Biochemist: The target is mannose-6-phosphate isomerase from Thermoprotei, possibly just one domain of it.

Its sequence is: MKFGNYADVPPQDVSALLPGTSGVTVQWLVSKADGSDKIALRRFVVKPHGVMPYHRHKYVEAVYIIKGTLKVTINGVTKVLKAGDFFYTGPYEPHSIENPSDEESVFICAISYEDDMSLQPVNA

The starting minibinder, 93 residues long, is: SKKMEKKKLFLKAKKKTKELIKKNGLKVEELAVLGNALQQMADNKGFSDKQILQIIDGLIYSAETEAKYNPKLGKELIKLYKETKKEFKKIIQ

The two are predicted to dock like this:
Amino acid sequence: MKFGNYADVPPQDVSALLPGTSGVTVQWLVSKADGSDKIALRRFVVKPHGVMPYHRHKYVEAVYIIKGTLKVTINGVTKVLKAGDFFYTGPYEPHSIENPSDEESVFICAISYEDDMSLQPVNA
Amino acid sequence: SKKMEKKKLFLKAKKKTKELIKKNGLKVEELAVLGNALQQMADNKGFSDKQILQIIDGLIYSAETEAKYNPKLGKELIKLYKETKKEFKKIIQ
């Protein structure tokens, strides 16, 4: 059982997991540390012009955009999304995320726990 | 081999990271990003040396952020990852 506020969760730099990432932090709001063995809930902050380069992973993601604008590419298809929009990436679907605006963007991400949680960069 | 030296370096840093987290009264899972990043570099599933340097810099940034919440742990992690970066640079020369 856990109650909390994101402001009490130390952010971690996404470039520690995905090289080429710029201006992106993640907060793990609910994770295995809390006894959640099946899913994690994460909060991402993408600074103006921040980028998560093209990458893939076994675990799935469902994303809901809280604030701002994000340019999202999945399997080579690009969409510009805003607060209230959502997207889903299935197993190993390559994707990138960038903030094309001068304002901070924020999204919530739910992921599955899998036997391989590693990220793979996808080179062009 | 340089591959084996890199692997040993990052596994050593991962072990020390876990020890430091526990020593400061925290669960390893609360800072899982740090250990996972080090494991990814040890396994090296497609990262160049330049990309590995960027990952180590991300670890240092995360440790600096952690110091705002857990100053003793953050300072110890910053020292560890700066040393890890220096050792990695020696391997790739």

Where does it sit?

Structural biologist: Mainly along the target's A7 to G20, a stretch of loops and short helices, with W28, S31 to A33, S118, L119 and P121 nearby. The binder faces this site with its second and third helices and adjoining loops. All structures and binding effects here are computed, and would take experiments to confirm.

Biochemist: Call the best design at any point the parent. What does the binder substitution A37->M do?

Structural biologist: A37, in helix 2, rests against the target's A16. With methionine, predicted affinity decreases. The mutant has no reliable docked arrangement, so crowding by the longer side chain is only an inference.

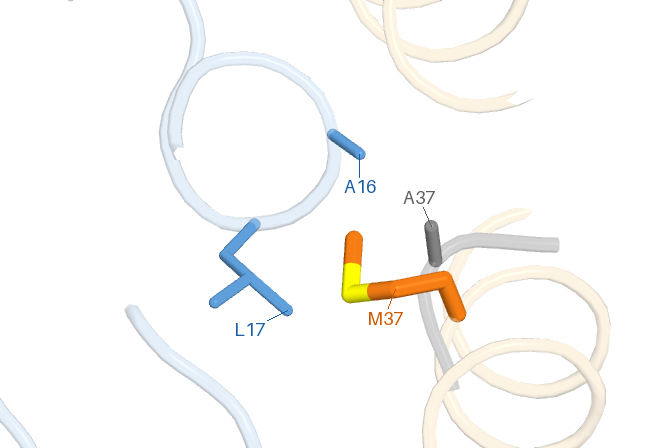
Binder A37->M beside target A16 and L17, with the old side chain gray, the new one orange and target residues blue. Dashes in these pictures mark polar contacts in a single prediction; the text follows the consensus of the predictions, so the two can differ.

Biochemist: And A37->V?

Structural biologist: This replaces the same alanine facing target A16, and it also ranks worse. Its placement is uncertain. Valine branches close to the backbone, which may suit neither the space nor the helix.

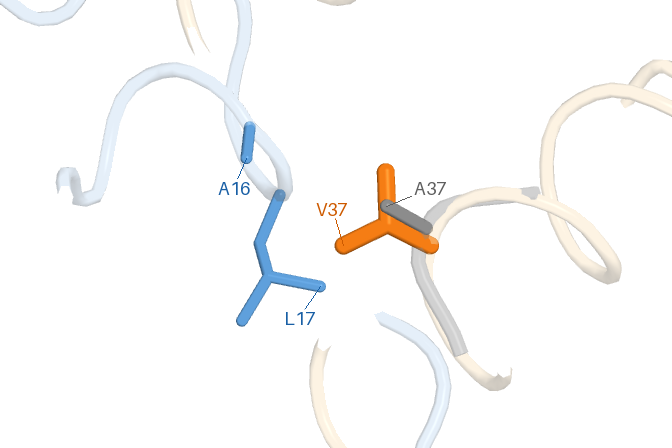
Binder A37->V, overlaid on the parent's pose, near target A16 and L17.

Biochemist: What about I55->Y in helix 3?

Structural biologist: I55 lies against target A16 and P19. Tyrosine is predicted to weaken binding. No dependable complex emerges, but a rigid ring may fit poorly against these small nonpolar residues.

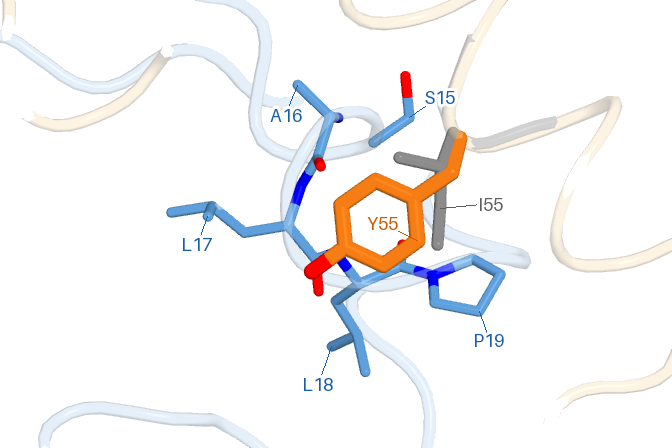
Binder I55->Y, overlaid on the parent's pose, with target S15 through P19.

Biochemist: How does G58->K fare?

Structural biologist: G58, also in helix 3, only grazes target D13, S15 and A16. Predicted affinity falls, and the mutant cannot be placed with confidence. Perhaps the helix passes too close to the target to admit lysine, despite the nearby negative charge.

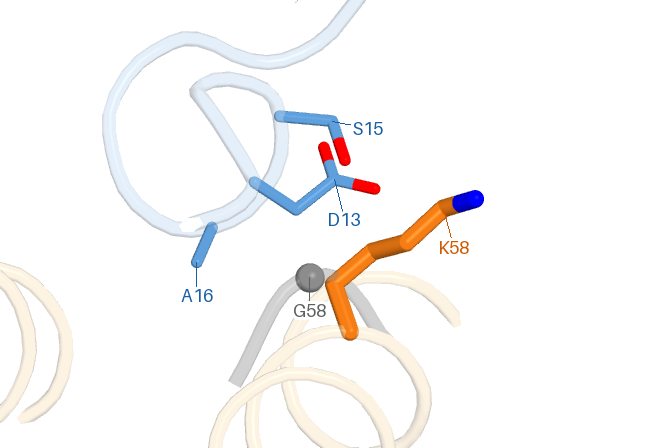
Binder G58->K beside target D13, S15 and A16.

Biochemist: And Y69->R, farther along that helix?

Structural biologist: Y69 covers target P10 and P11. The mutant is predicted to bind more weakly, with no trustworthy geometry. Aromatic rings often stack well on prolines, and arginine probably replaces that surface poorly.

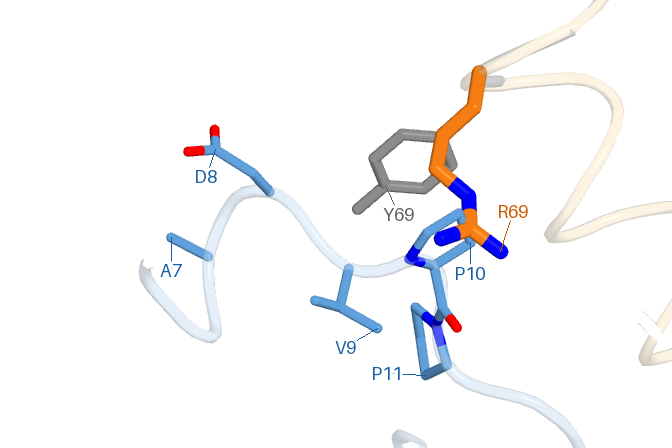
Binder Y69->R, overlaid on the parent's pose, with target A7 through P11.

Biochemist: What happens with E66->D?

Structural biologist: E66 in helix 3 just brushes target P10. Aspartate ranks worse and leaves the docking unresolved. So faint a contact doesn't explain this, though aspartate's lower helix propensity might.

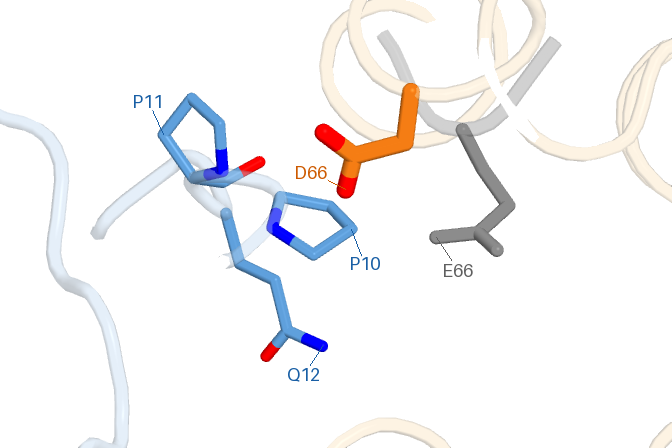
Binder E66->D, overlaid on the parent's pose, near target P10, P11 and Q12.

Biochemist: Back in helix 2, what about V33->A?

Structural biologist: V33 nestles among target Q12, L17 and W28. Predicted affinity decreases, so the starting design is still the parent. The new contacts are uncertain, but losing two methyl groups plausibly leaves this patch underfilled.

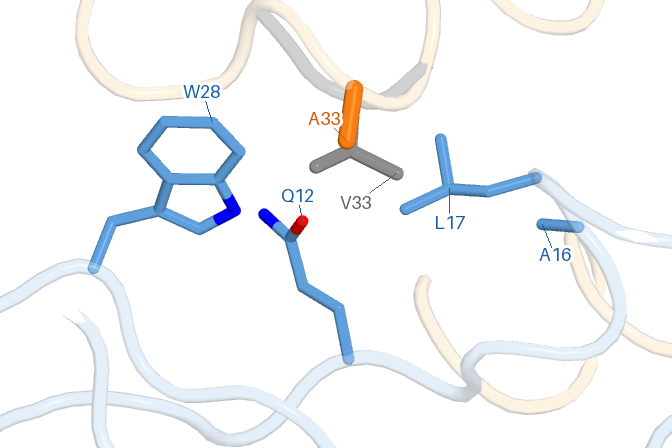
Binder V33->A among target Q12, A16, L17 and W28.

Biochemist: What does Y61->K do?

Structural biologist: Y61 in helix 3 leans on target D13. Predicted affinity increases, and this mutant becomes the parent. K61 still lies against D13. A positive charge likely suits that acidic neighbor, although no salt bridge is evident.

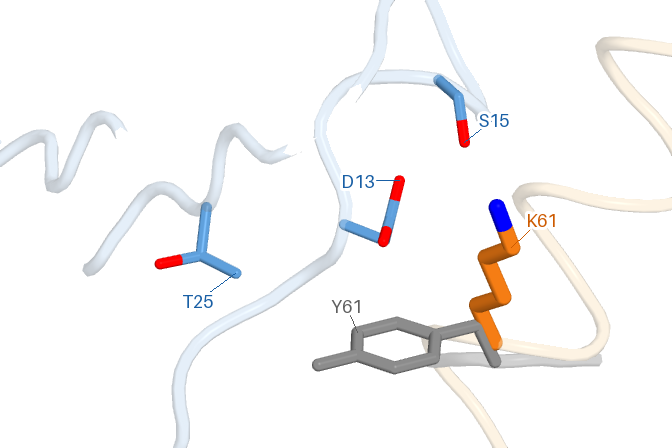
Binder Y61->K with target D13, S15 and T25.

Biochemist: With K61 in place, how does Q54->T compare?

Structural biologist: Q54 in helix 3 touches target P19 and hydrogen-bonds to the backbone of G20. Threonine ranks worse and is dropped. It only skims target S15, P19 and G20, probably being too short for that bond. Elsewhere, binder K27 and V33 gain hydrogen bonds to target A33 and Q12, respectively, and binder E29 meets target K32, apparently without compensating.

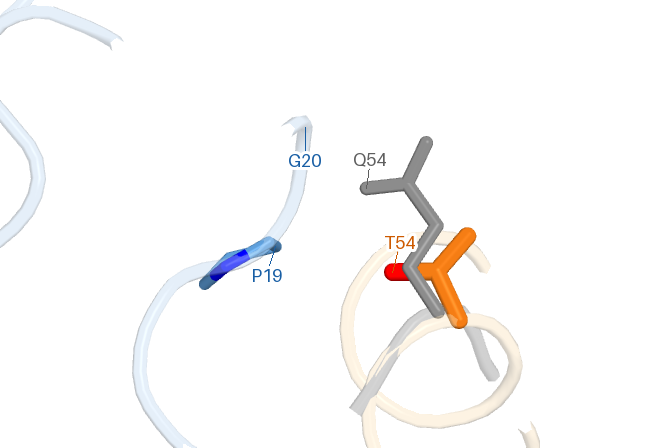
Binder Q54->T beside target P19 and G20.

Biochemist: And Q51->M?

Structural biologist: Q51, a turn earlier in the helix, also contacts target P19. Predicted affinity is essentially unchanged, so the parent stays. Methionine makes the same contact, suggesting that either side chain supplies enough surface.

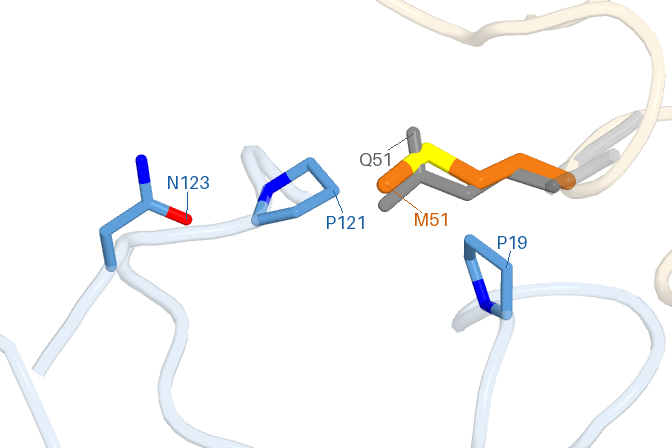
Binder Q51->M with target P19, P121 and N123.

Biochemist: What does A37->L do in this parent?

Structural biologist: The alanine still sits against target A16. Predicted affinity falls sharply, and no convincing bound arrangement appears. Leucine's forked side chain may be hard to accommodate at such close range.

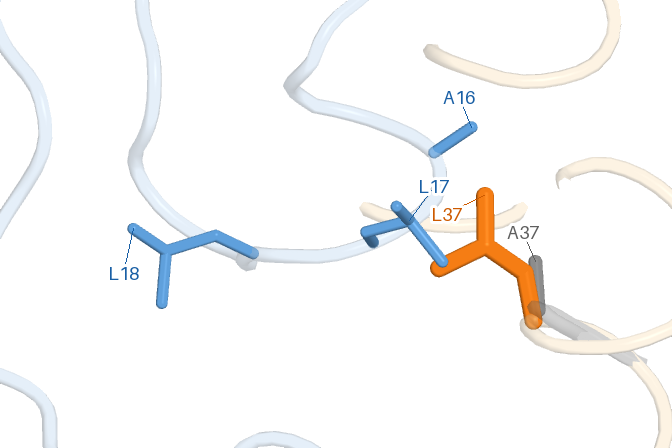
Binder A37->L, overlaid on the parent's pose, near target A16, L17 and L18.

Biochemist: And A37->F?

Structural biologist: Starting from that same contact with target A16, phenylalanine is predicted to weaken binding, though less than leucine. It reaches target A16 and L17, while binder S62, E66 and Y69 gain contacts with target Q12, P10 and D8, respectively. However, binder V33 loses its packing against target Q12, and binder Q40 loses its hydrogen bonds to the backbone of target L17 and L119. The ring seems to shift the binder at their expense. Every replacement tried here is larger than alanine and ranks worse, although size alone doesn't set their order.

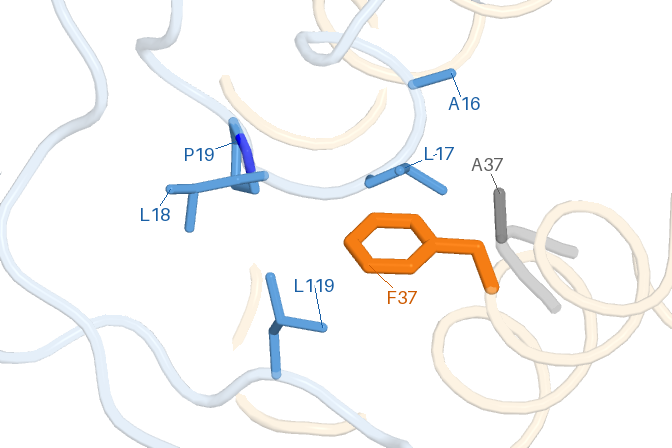
Binder A37->F with target A16 through P19 and L119.

Biochemist: What about the binder's A32->P?

Structural biologist: A32 begins helix 2 and has no consistent contact with the target. The mutant is predicted to bind more tightly and becomes the parent. P32 settles against target W28, which binder V33 gives up, while the V33 backbone gains a hydrogen bond to target Q12. Proline is often comfortable at the start of a helix, so it may steady this end while offering its ring to the tryptophan.

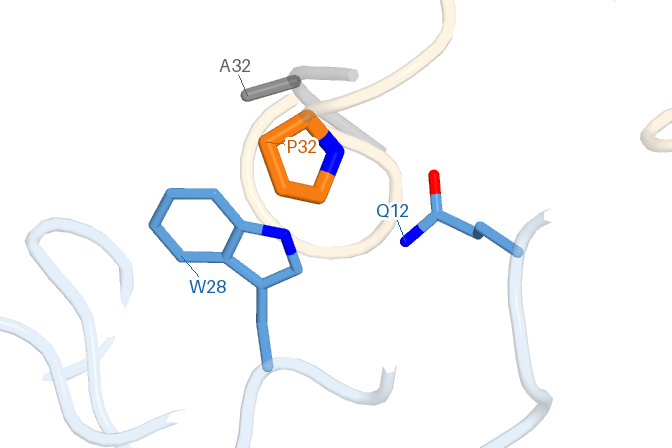
Binder A32->P beside target Q12 and W28.

Biochemist: How does T65->L fare on that background?

Structural biologist: T65 in helix 3 touches target P11. Predicted affinity rises substantially, and the substitution is carried forward. L65 spans target P11, Q12 and D13. Binder K27 also gains a hydrogen bond to the backbone of target A33, while binder Q40 loses its packing against target L119. Leucine probably covers the target loop more fully, and it favors a helix more than threonine does.

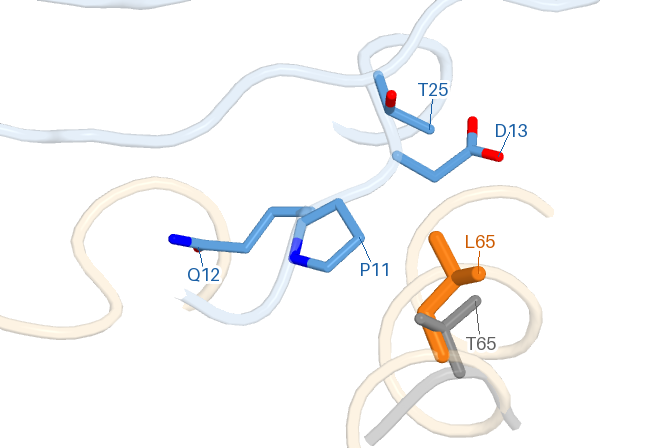
Binder T65->L with target P11, Q12, D13 and T25.

Biochemist: And D57->E?

Structural biologist: D57 is in helix 3 but makes no lasting contact with the target. The mutant ranks about the same, so aspartate stays. Glutamate doesn't engage the target either and keeps the charge, which likely explains the result.

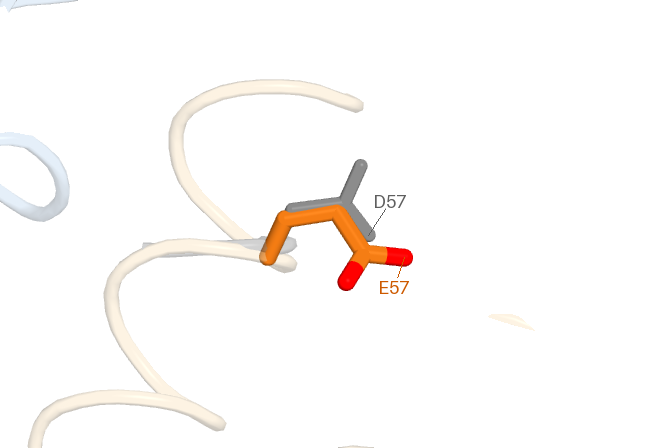
Binder D57->E, with no target residue close enough to be drawn.

Biochemist: What happens with I55->M?

Structural biologist: The isoleucine still contacts target A16 and P19. Methionine is predicted to strengthen binding and is kept. It retains both partners. Binder Q54 picks up the hydrogen bond to target G20 also seen in the starting design, and binder S62 meets target Q12, while binder L65 loses touch with target D13. A flexible, unbranched chain may adapt to this spot better than either isoleucine or tyrosine.

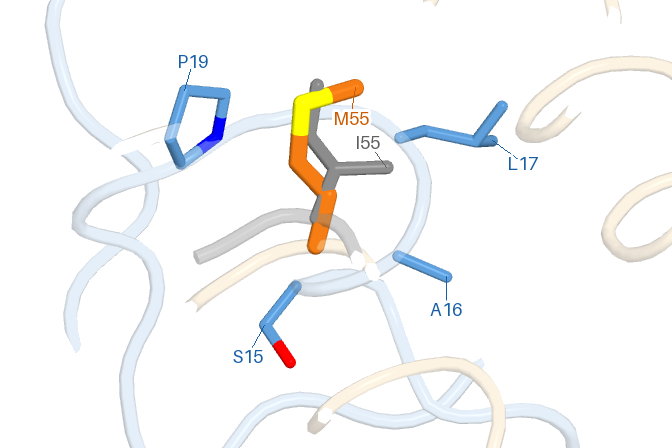
Binder I55->M with target S15, A16, L17 and P19.

Biochemist: Which design ranks best overall?

Structural biologist: The one carrying Y61->K + A32->P + T65->L + I55->M. It ranks far better than the start, and its interface is predicted with confidence.

Its sequence is: SKKMEKKKLFLKAKKKTKELIKKNGLKVEELPVLGNALQQMADNKGFSDKQILQMIDGLIKSAELEAKYNPKLGKELIKLYKETKKEFKKIIQ

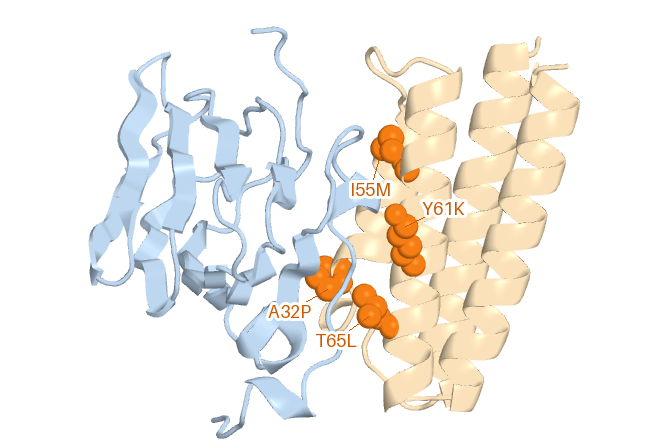
The whole final complex, with the target pale blue, the binder pale orange and side chains that differ from the start as orange spheres.

Biochemist: So what does this target want from a binder?

Structural biologist: The predictions favor nonpolar side chains shaped to fit its prolines and neighboring surface. On binder helix 3, that means leucine at 65 over target P11 and Q12, tyrosine at 69 over target P10 and P11, and flexible methionine at 55 against target A16 and P19. On helix 2, they favor proline at 32 against target W28 and valine at 33 against target Q12 and L17.

Among polar binder residues, they favor lysine at 61 beside target D13, and glutamines at 40 and 54 that reach the target's backbone, though the evidence for Q40 is indirect. Binder positions 51 and 57 each tolerate the one alternative tried.

They disfavor enlarging the binder's A37, putting lysine at 58, tyrosine at 55 or arginine at 69, and shortening V33, Q54 or E66. Added contact appears to help predicted affinity only where there is room for it.